The target was a CBM1 domain-containing protein from the Agaricomycetes, a class of fungi. The site lay across several loops and neighbouring helices, where nonpolar side chains were interspersed with polar ones.

Target sequence: MRLSGLLAIANILRVASATAGPNWTGYSGLRYFFVYGDSYTTVGYNSKSPNPTDKNPIGVNYPGQTTSGGANWVDYTTITYNQSKLLTFDYAISGNTISGVQAQINDWLPTAGKKPTYAPWSAKDSLFATWIGINDLNANAQPAPSMTSLFGLMDTLYTNGARNFLFLNVPPFHRAPFAGNNAQLGTRIQAWNTALVSAAAAFQTKHSDISTFVYDSWTLFSKLLDNPSQYGFTDVTTTGGSFWQDVIHPKAKVHDYMAQDLVAFLKSQTPSSSPPTTTPTGDPGTPTPTPTPEPTPTQPPQPFQTHYGQCGGQGYSGPTSCESPYTCKVSSQWYSQCL

Starting minibinder sequence: MMTDEEIVELLSDVFEVYLQYVASGKSPRDKKIAETAVSEAITILNANGIDDEEIKDYLVLMYESALGKGRGEKAKRLNELTDMAIEVQKRRAQ

In silico complex, binder last:
Amino acid sequence: MRLSGLLAIANILRVASATAGPNWTGYSGLRYFFVYGDSYTTVGYNSKSPNPTDKNPIGVNYPGQTTSGGANWVDYTTITYNQSKLLTFDYAISGNTISGVQAQINDWLPTAGKKPTYAPWSAKDSLFATWIGINDLNANAQPAPSMTSLFGLMDTLYTNGARNFLFLNVPPFHRAPFAGNNAQLGTRIQAWNTALVSAAAAFQTKHSDISTFVYDSWTLFSKLLDNPSQYGFTDVTTTGGSFWQDVIHPKAKVHDYMAQDLVAFLKSQTPSSSPPTTTPTGDPGTPTPTPTPEPTPTQPPQPFQTHYGQCGGQGYSGPTSCESPYTCKVSSQWYSQCL
Amino acid sequence: MMTDEEIVELLSDVFEVYLQYVASGKSPRDKKIAETAVSEAITILNANGIDDEEIKDYLVLMYESALGKGRGEKAKRLNELTDMAIEVQKRRAQ
């Protein structure tokens, strides 16, 4: 067996990239963590919450309003696996798409974005993380225009002083209970993740003074889901089992594994060898490099619909009269039922 | 064809039937009523070119929207409805 060939193939297939720019001082150099995303990320924080402090570094009462049934990856990264005293400002909102990240950034701009006395962040001590796309993919968004929108929002952060960017790719959420390991959705997620890597590389090329890190949540989740007993999971397919809190959200144990892997990833990103300067002369690093309706046989209409059966509604073509003693009860313009 | 708004309206009507099931203390009678409502909505949606995977996507988007708006009770019930839909779809496929 050729181990070196296997390692090269694995690295290509991971579609991850990382470029440490002149403002990256290492994971242990971070003081401020600004976070955007959706239900996989939210702790229920916004700019009207108490400000993060060393005593309460997420602002809200730990673990916050998460979807994990406990702590999430932001909680673990900030409090359990931090290598510095982090203050985390997590603007993520359940159900948000990329368009919703605009509102999250608008919440940051006039508050923590102004480098107030409670958060006098700089380019060198801050990391801006975005984990977004699950809801976009569920709404059938296309990767290319989505990346245009996302990186337009990242340009807003750049214009306001952000220089260290972390993107988390979309995990294999097609394996969640709602989706039942839908292969077509899995393919769409992978196309999205490929587009994210390419767009992050272009963003790095556009702004030579930034760091871009793309963390591969797809591979981490896949490893857990493919090897459940090795990681202490007894069930990886059902709602409320050992892996999934509900129809789509992972449990706290999954978030814990991911946070450990993410922290290891970030620790492996060593500072650029260029010293800090007042003149932009640094080597920016080479980017790592980038249905129809089918006819269905119809049944002849029955003369009378049975108890509980549909008996009306727009688009319904079956019996409209109910067997005695039931009557057709309207529920909506779309649905009536024999009760 | 059905618009997104019409699809969500139909699923919202099914959700109201589900809420009556919850209000009944989850009686077996009202469970059957809710499951029948779900099954007939799937039939209507399939007839309009909305496949079983898309139906679950709409329900999950409704669930996520309720979470994002701080509507925790609604969100809980939408998650439960989504579970019911998964079970109904499995039975219909057999």
């Amino acid at each position: 067996m050729r181990l070196s060939g296997l390692l090269a193939i694995a690295n290509i297939l991971r579609v991850a990239s990382a470029t440490a720019g002149p403002n990256w001082t290492g994971y242990s150099g971070l003081r401020y963590f600004f976070v955007y995303g959706d239900s996989y990320t939210t702790v229920g924080y916004n700019s009207k919450s108490p400000n993060p402090t060393d005593k309460n570094p997420i602002g809200v009462n730990y673990p916050g309003q998460t979807t994990s049934g406990g702590a999430n990856w932001v909680d673990y990264t900030t409090i359990t696996y931090n290598q510095s005293k982090l203050l985390t400002f997590d603007y993520a909102i359940s159900g948000n798409t990329i368009s919703g990240v605009q509102a999250q950034i608008n919440d940051w701009l006039p508050t923590a974005g102004k480098k107030p006395t409670y958060a006098p962040w700089s380019a060198k001590d801050s990391l801006f993380a975005t984990w977004i796309g699950i809801n976009d993919l569920n709404a059938n968004a296309q990767p290319a225009p989505s990346m245009t929108s996302l990186f337009g929002l990242m340009d807003t952060l750049y214009t306001n002083g952000a220089r260290n960017f972390l993107f988390l790719n979309v995990p294999p959420f097609h394996r969640a209970p709602f989706a039942g390991n839908n292969a077509q959705l899995g393919t769409r997620i992978q196309a999205w993740n490929t587009a994210l890597v390419s767009a992050a590389a272009a963003f790095q090329t556009k702004h030579s003074d930034i760091s871009t890190f793309v963390y591969d949540s797809w591979t981490l989740f896949s490893k857990l889901l493919d090897n459940p007993s090795q990681y202490g999971f007894t069930d990886v397919t059902t709602t409320g089992g050992s892996f999934w809190q509900d129809v789509i959200h992972p449990k706290a144990k999954v978030h814990d594994y991911m946070a450990q892997d993410l922290v290891a990833f970030l620790k492996s990103q060593t500072p650029s060898s260029s010293p800090p300067t007042t003149t932009p002369t640094g080597d920016p690093g080479t980017p790592t490099p980038t249905p129809t309706p089918e006819p269905t046989p119809t049944q002849p209409p029955q003369p009378f619909q049975t108890h509980y059966g549909q008996c009306g509604g727009q688009g319904y073509s079956g019996p409209t009269s109910c067997e005695s003693p039931y009557t057709c009860k309207v529920s909506s313009q779309w649905y009536s039922q024999c009760l | 064809m059905m618009t997104d708004e019409e699809i969500v309206e139909l699923l919202s009507d099914v959700f109201e039937v589900y809420l009556q099931y919850v209000a009944s203390g989850k009686s077996p009678r009202d469970k059957k009523i809710a499951e029948t409502a779900v099954s007939e909505a799937i039939t209507i949606l399939n007839a309009n070119g909305i496949d079983d995977e898309e139906i679950k996507d709409y329900l999950v988007l409704m669930y996520e929207s309720a979470l994002g708006k701080g509507r925790g009770e609604k969100a809980k019930r939408l998650n439960e409805l989504t579970d019911m839909a998964i079970e109904v779809q499995k039975r219909r496929a057999q």

All structures and effects on binding described here were computed, not measured in a laboratory.

In the starting model, binder helices 3 and 4 faced a surface that included the target's Phe178, Val247 and His249. Helices 1 and 2 met the target's C-terminal region, around Tyr308 and Trp334. Each candidate was made from the best design so far, called the current lead, and compared with it.

The first candidate combined G49L and D83Y, and its predicted target engagement was greatly reduced. In the binder, loop residue Gly49 had only grazed the target's Pro293, while Asp83 on helix 4 had hydrogen-bonded to the target's Thr239. The variant could not be placed reliably. Leucine may have strained a loop suited to glycine, or tyrosine may have been too bulky, but the two effects could not be separated. Neither edit was kept.

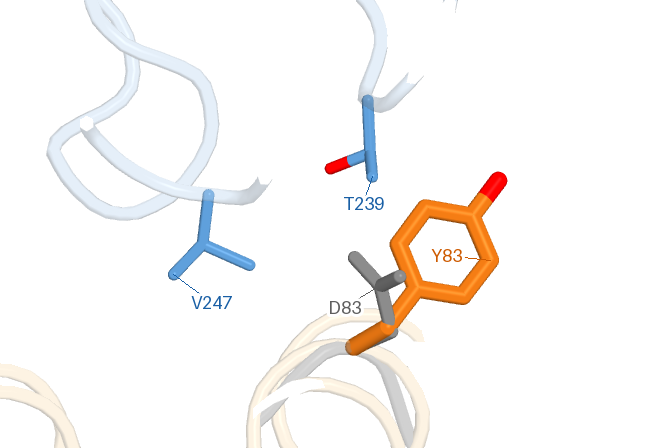
D83Y overlaid on the earlier pose near target Thr239 and Val247, with the old side chain gray, the new one orange and target residues blue. In every panel, a dashed line is a polar contact in that particular model; a bond that most other predictions lack is treated as absent in the text.

Carrying D83V, the binder was predicted to bind more strongly, and this candidate became the current lead. Valine gave up the hydrogen bond and only brushed the target's Thr239 and Val247. The pose shifted, costing binder Glu64 its bond to the backbone of target Gly95, and binder Ile86 its contact with target Phe178. These losses did not explain the gain. One possibility was that a carboxylate, which is costly to strip of water, had been a liability here.

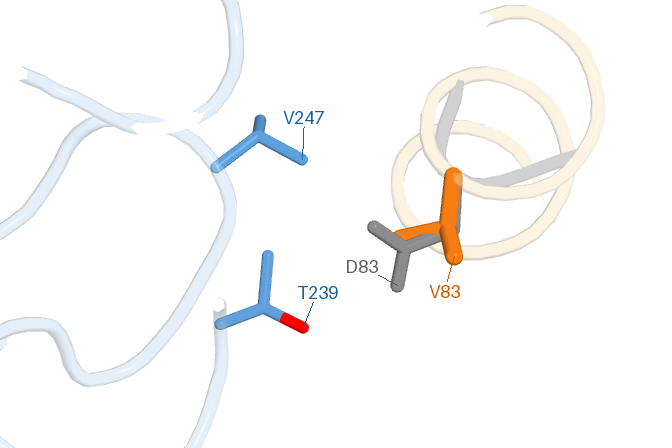
D83V beside target Thr239 and Val247, with the old binder superimposed on the new pose.

E40N appeared to have no effect on modelled binding and was not retained. In the current lead, Glu40 on helix 2 had no consistent partner. Asparagine hydrogen-bonded to the target's Gln310 and lay against Tyr316, and a shift in pose brought binder Met2 and Glu6 onto target Trp334, with Glu6 also bonding to target Gln333. These additions brought no evident advantage.

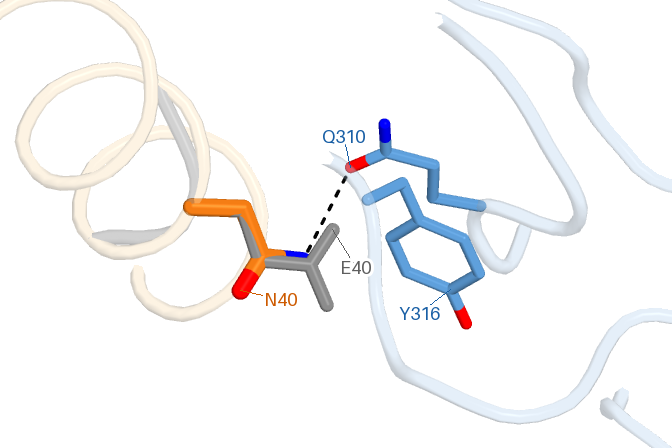
E40N with target Gln310 and Tyr316, the old binder overlaid on the new pose.

E64R pushed predicted binding sharply downward and was discarded. Glu64, on binder helix 3, had hydrogen-bonded to the target's Ser39 and His249 while resting against Gly95. Arginine instead met the target's Phe178 and bonded to its backbone, in a different pose. The polar site probably required a hydrogen-bond acceptor, which a longer, positively charged donor could not replace.

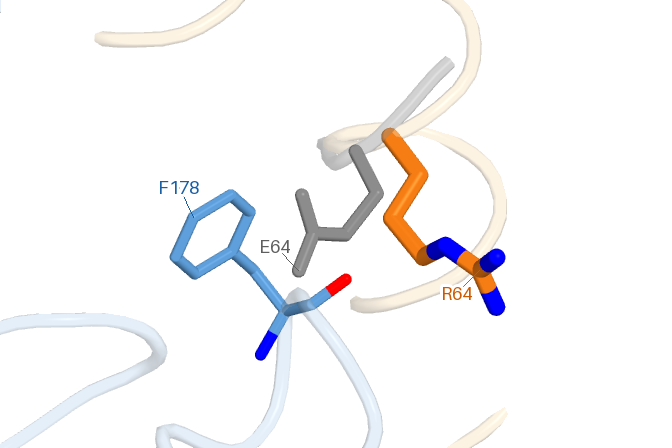
E64R and target Phe178, with the old binder superimposed on the new pose.

For the candidate with L67K and G68Y, computed affinity declined steeply, and the current lead stood. On binder helix 3, Leu67 had rested against the target's Ser94, and Gly68 had lightly touched its Ile93 and Ser94. No dependable pose emerged after the edits. A new charge or a large ring could each have obstructed the close approach of the helix.

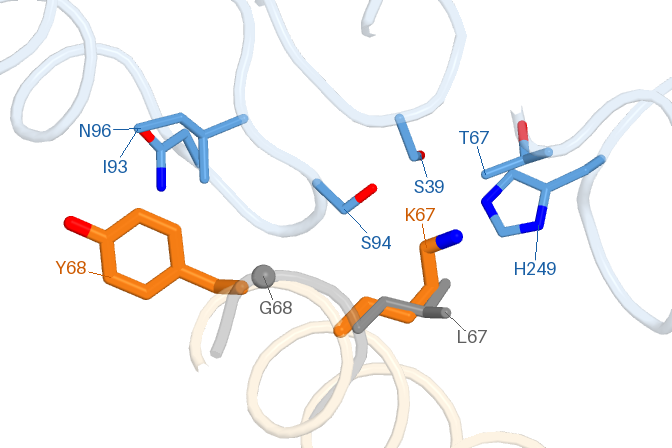
L67K and G68Y overlaid on the earlier pose near target Ser39, Ile93, Ser94 and His249.

The effect of E53L was to improve predicted target engagement, making this candidate the current lead. Glu53 on binder helix 3 had touched only the target's Asn182, whereas leucine also reached Phe178, Ala179 and Leu185. Binder Ile86 regained its contact with Phe178 as well. This largely nonpolar patch presumably suited a hydrocarbon side chain better than a charged one.

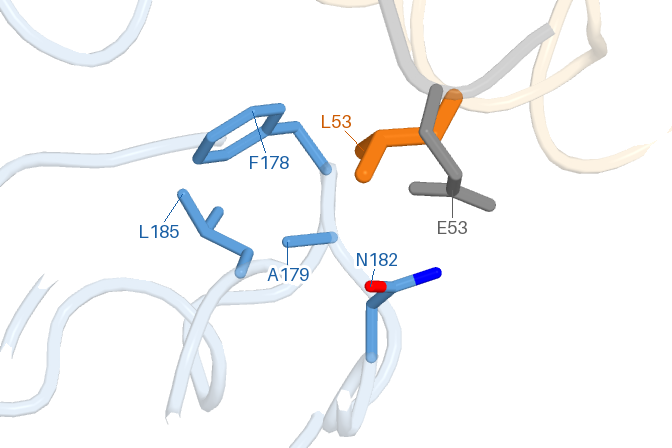
E53L among target Phe178, Ala179, Asn182 and Leu185.

Carrying E40N on this new background, the binder was expected to bind no differently from the current lead. Asparagine again formed a hydrogen bond to target Gln310 where glutamate had made no lasting contact, and the pose again moved. Such a bond may merely have replaced one to water. The edit was left out.

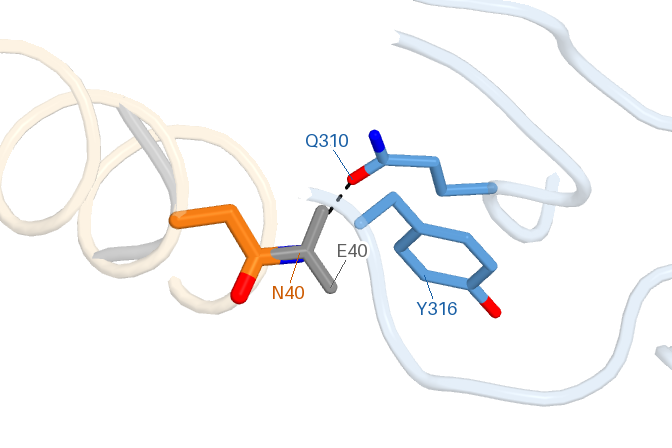
E40N near target Gln310 and Tyr316, with the old binder laid over the new pose.

D57H appeared to leave predicted binding unchanged and was not adopted. Asp57 on binder helix 3 had lain against the target's Asn138. Histidine kept that contact, added a hydrogen bond to the same residue and extended to the target's Phe178 and Leu185. The cost of burying a polar ring may have offset the broader contact.

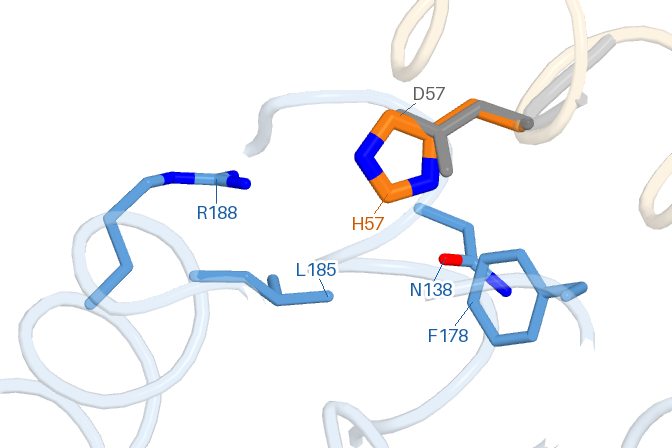
D57H with target Asn138, Phe178, Leu185 and Arg188.

Together, V60K and L67V drove modelled binding far downward, and both were dropped. On binder helix 3, Val60 had nestled against the target's Phe178 and Ile248, and Leu67 against its Ser94. The variant had no trustworthy placement. Forcing a charged lysine between hydrophobic residues was a plausible cause, although the shorter valine at position 67, less favorable in a helix, may also have contributed.

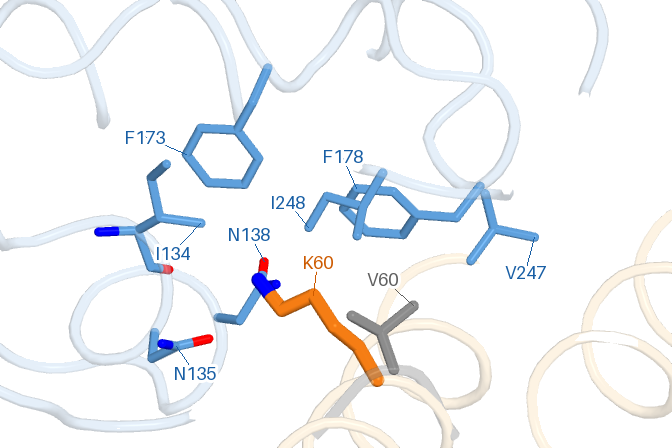
V60K overlaid on the earlier pose near target Asn135, Asn138, Phe178, Val247 and Ile248.

For the candidate with K56R and V60E, predicted affinity fell greatly, so neither edit was kept. Lys56 on binder helix 3 had touched target Phe178 and hydrogen-bonded to its backbone, while binder Val60 had met Phe178 and Ile248. No reliable complex was obtained. Candidates with either charge at position 60 had now fared badly, suggesting a need for a nonpolar residue there, though each had carried a second edit.

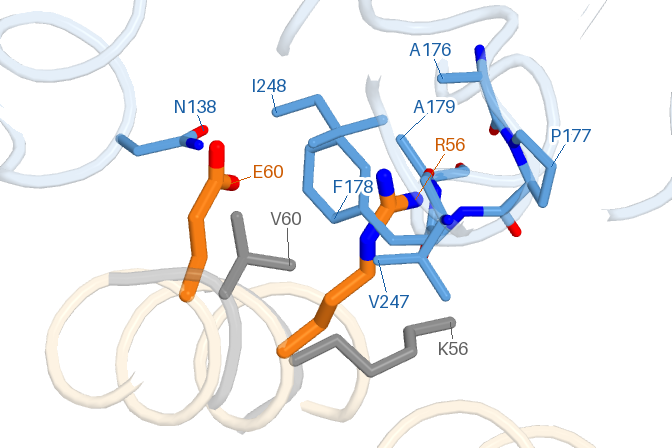
K56R and V60E overlaid on the earlier pose near target Pro177, Phe178, Ala179 and Ile248.

The joint effect of E5L and N79M was a large reduction in computed target engagement, and the pair was rejected. Position 5 on binder helix 1 had no stable target contact before or after. Asn79 on helix 4 had hydrogen-bonded to the backbone of target Val247; methionine touched Val247 and Ile248 but lacked that bond. As the pose shifted, binder Leu53 parted from target Leu185, and binder Leu61 from target Asn135 and Asn138. The bond may have held the helices in register, although an indirect effect of E5L could not be excluded.

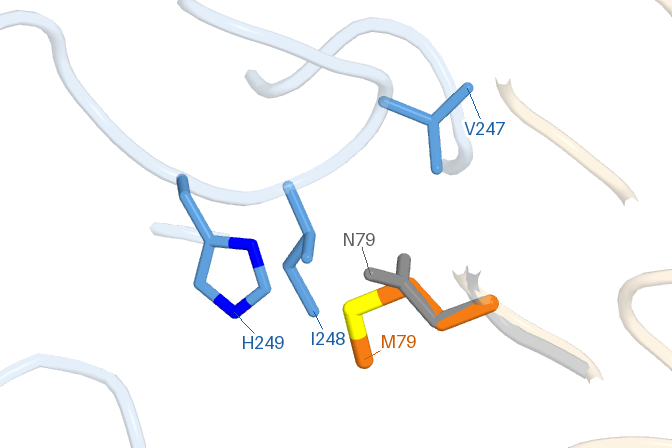
N79M beside target Val247, Ile248 and His249, with the old binder superimposed on the new pose.

Carrying T82I, the binder was predicted to be about as strong as the current lead, which stayed in place. Both threonine and isoleucine at this helix 4 position leaned on target Val247, although binder Val60 lost contact with target Ile248 in the variant. Either beta-branched side chain seemed adequate, implying that the hydroxyl was dispensable.

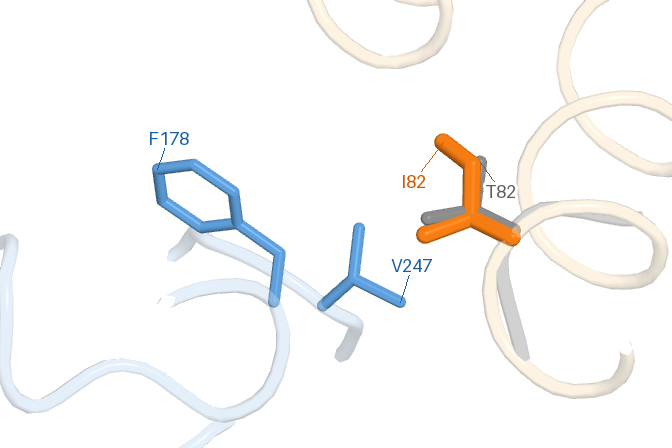
T82I with target Phe178 and Val247.

D57Q combined with E73K appeared to improve modelled binding, and both edits passed into the current lead. Gln57 preserved the contact that aspartate had made with target Asn138 and added a hydrogen bond, as paired amides readily do. Position 73 on binder helix 4 had no persistent target contact as either glutamate or lysine, but reversing its charge could have altered helix stability or longer-range electrostatics. Neither edit could take sole credit, especially since His57 had also bonded to Asn138 without benefit.

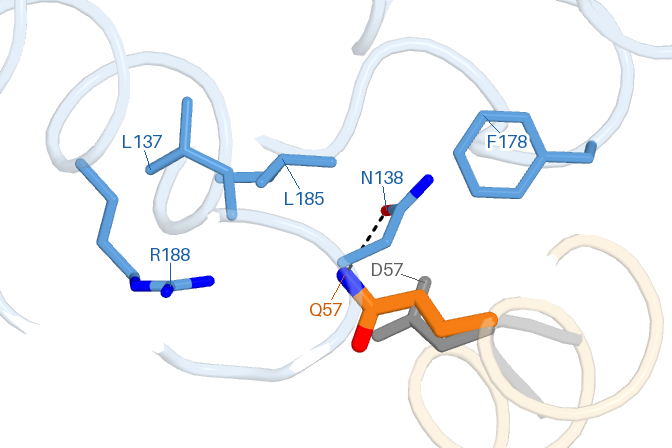
D57Q among target Leu137, Asn138, Phe178, Leu185 and Arg188.

K56M moved predicted binding essentially nowhere and was not carried forward. Methionine stayed against target Phe178 but gave up lysine's bond to the backbone. Binder Val83 gained contact with target Thr239 and binder Ile86 with target Pro177, while binder Leu53 lost Phe178. Either the bond mattered little or the rearranged contacts compensated for it.

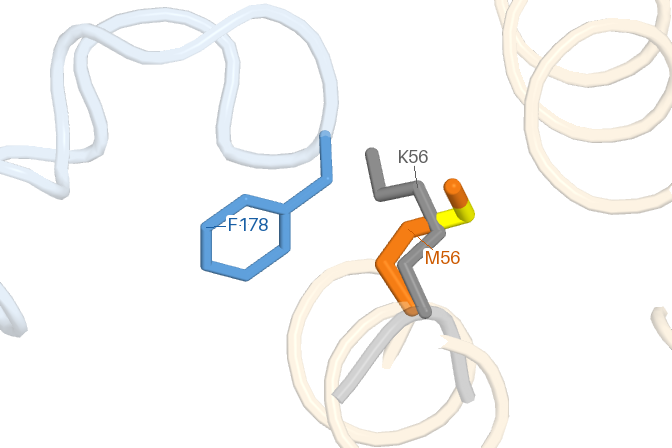
K56M beside target Phe178.

For the V83A variant, computed affinity held steady, and valine was retained. Valine had skimmed the target's Thr239 and Val247, whereas alanine skimmed only Val247. The pose shifted, bringing binder Glu6 and Glu9 against target Trp334 and letting binder Asp13 bond to target Ser332. That alanine served equally well suggested that the earlier gain at this position came more from removing aspartate than from adding valine.

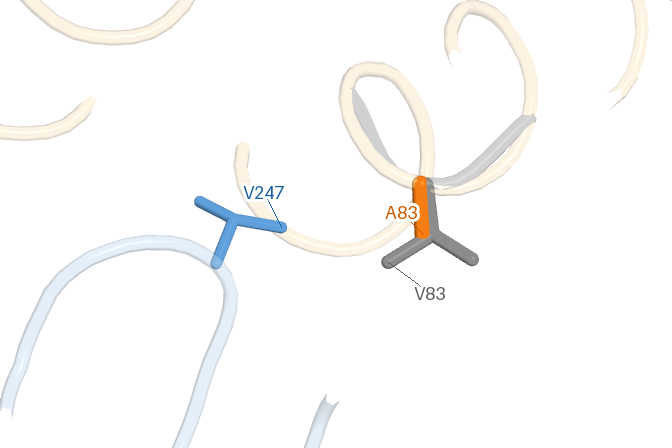
V83A near target Val247, with the old binder overlaid on the new pose.

The best design overall carried E53L, D57Q, E73K and D83V. It was predicted to bind far better than the starting design, through a confidently modelled interface.

Final sequence: MMTDEEIVELLSDVFEVYLQYVASGKSPRDKKIAETAVSEAITILNANGIDDLEIKQYLVLMYESALGKGRGKKAKRLNELTVMAIEVQKRRAQ

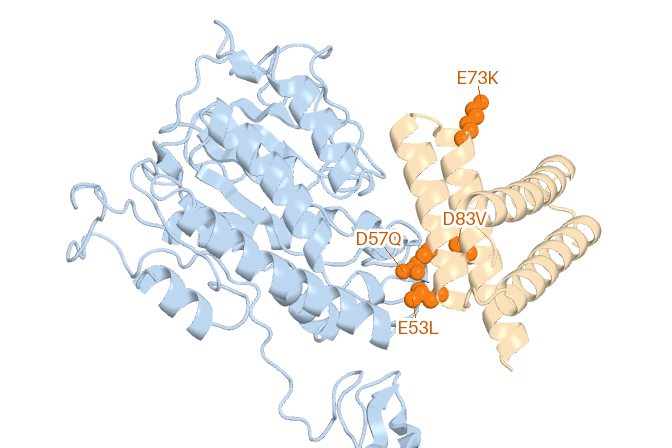
The whole final complex, with the target pale blue, the binder pale orange and the side chains that differ from the start shown as orange spheres.

The predictions favored an interface carried by binder helices 3 and 4, with no evident reward for extra contacts from helices 1 and 2. Nonpolar side chains suited positions 53, 60 and 86, around the target's Phe178. Binder Leu61 covered the target's Asn135, Asn138 and Ala139, and binder Leu67 met its Ser94. Among the polar contacts, the favored arrangement joined binder Glu64 to target Ser39 and His249, binder Asn79 to the backbone of target Val247, and binder Tyr63, which was never varied, to target Asp246. Binder Gln57, facing target Asn138, was favored in combination with Lys73.

Elsewhere in the binder, the predictions accepted lysine or methionine at 56 and threonine or isoleucine at 82, and preferred a small, uncharged residue at 83. They argued most directly against arginine at 64 and acidic residues at 53 and 83. On the less certain evidence of paired edits, they also disfavored charge at 60 or 67, large rings at 68 or 83, and loss of the hydrogen-bonding side chain at 79.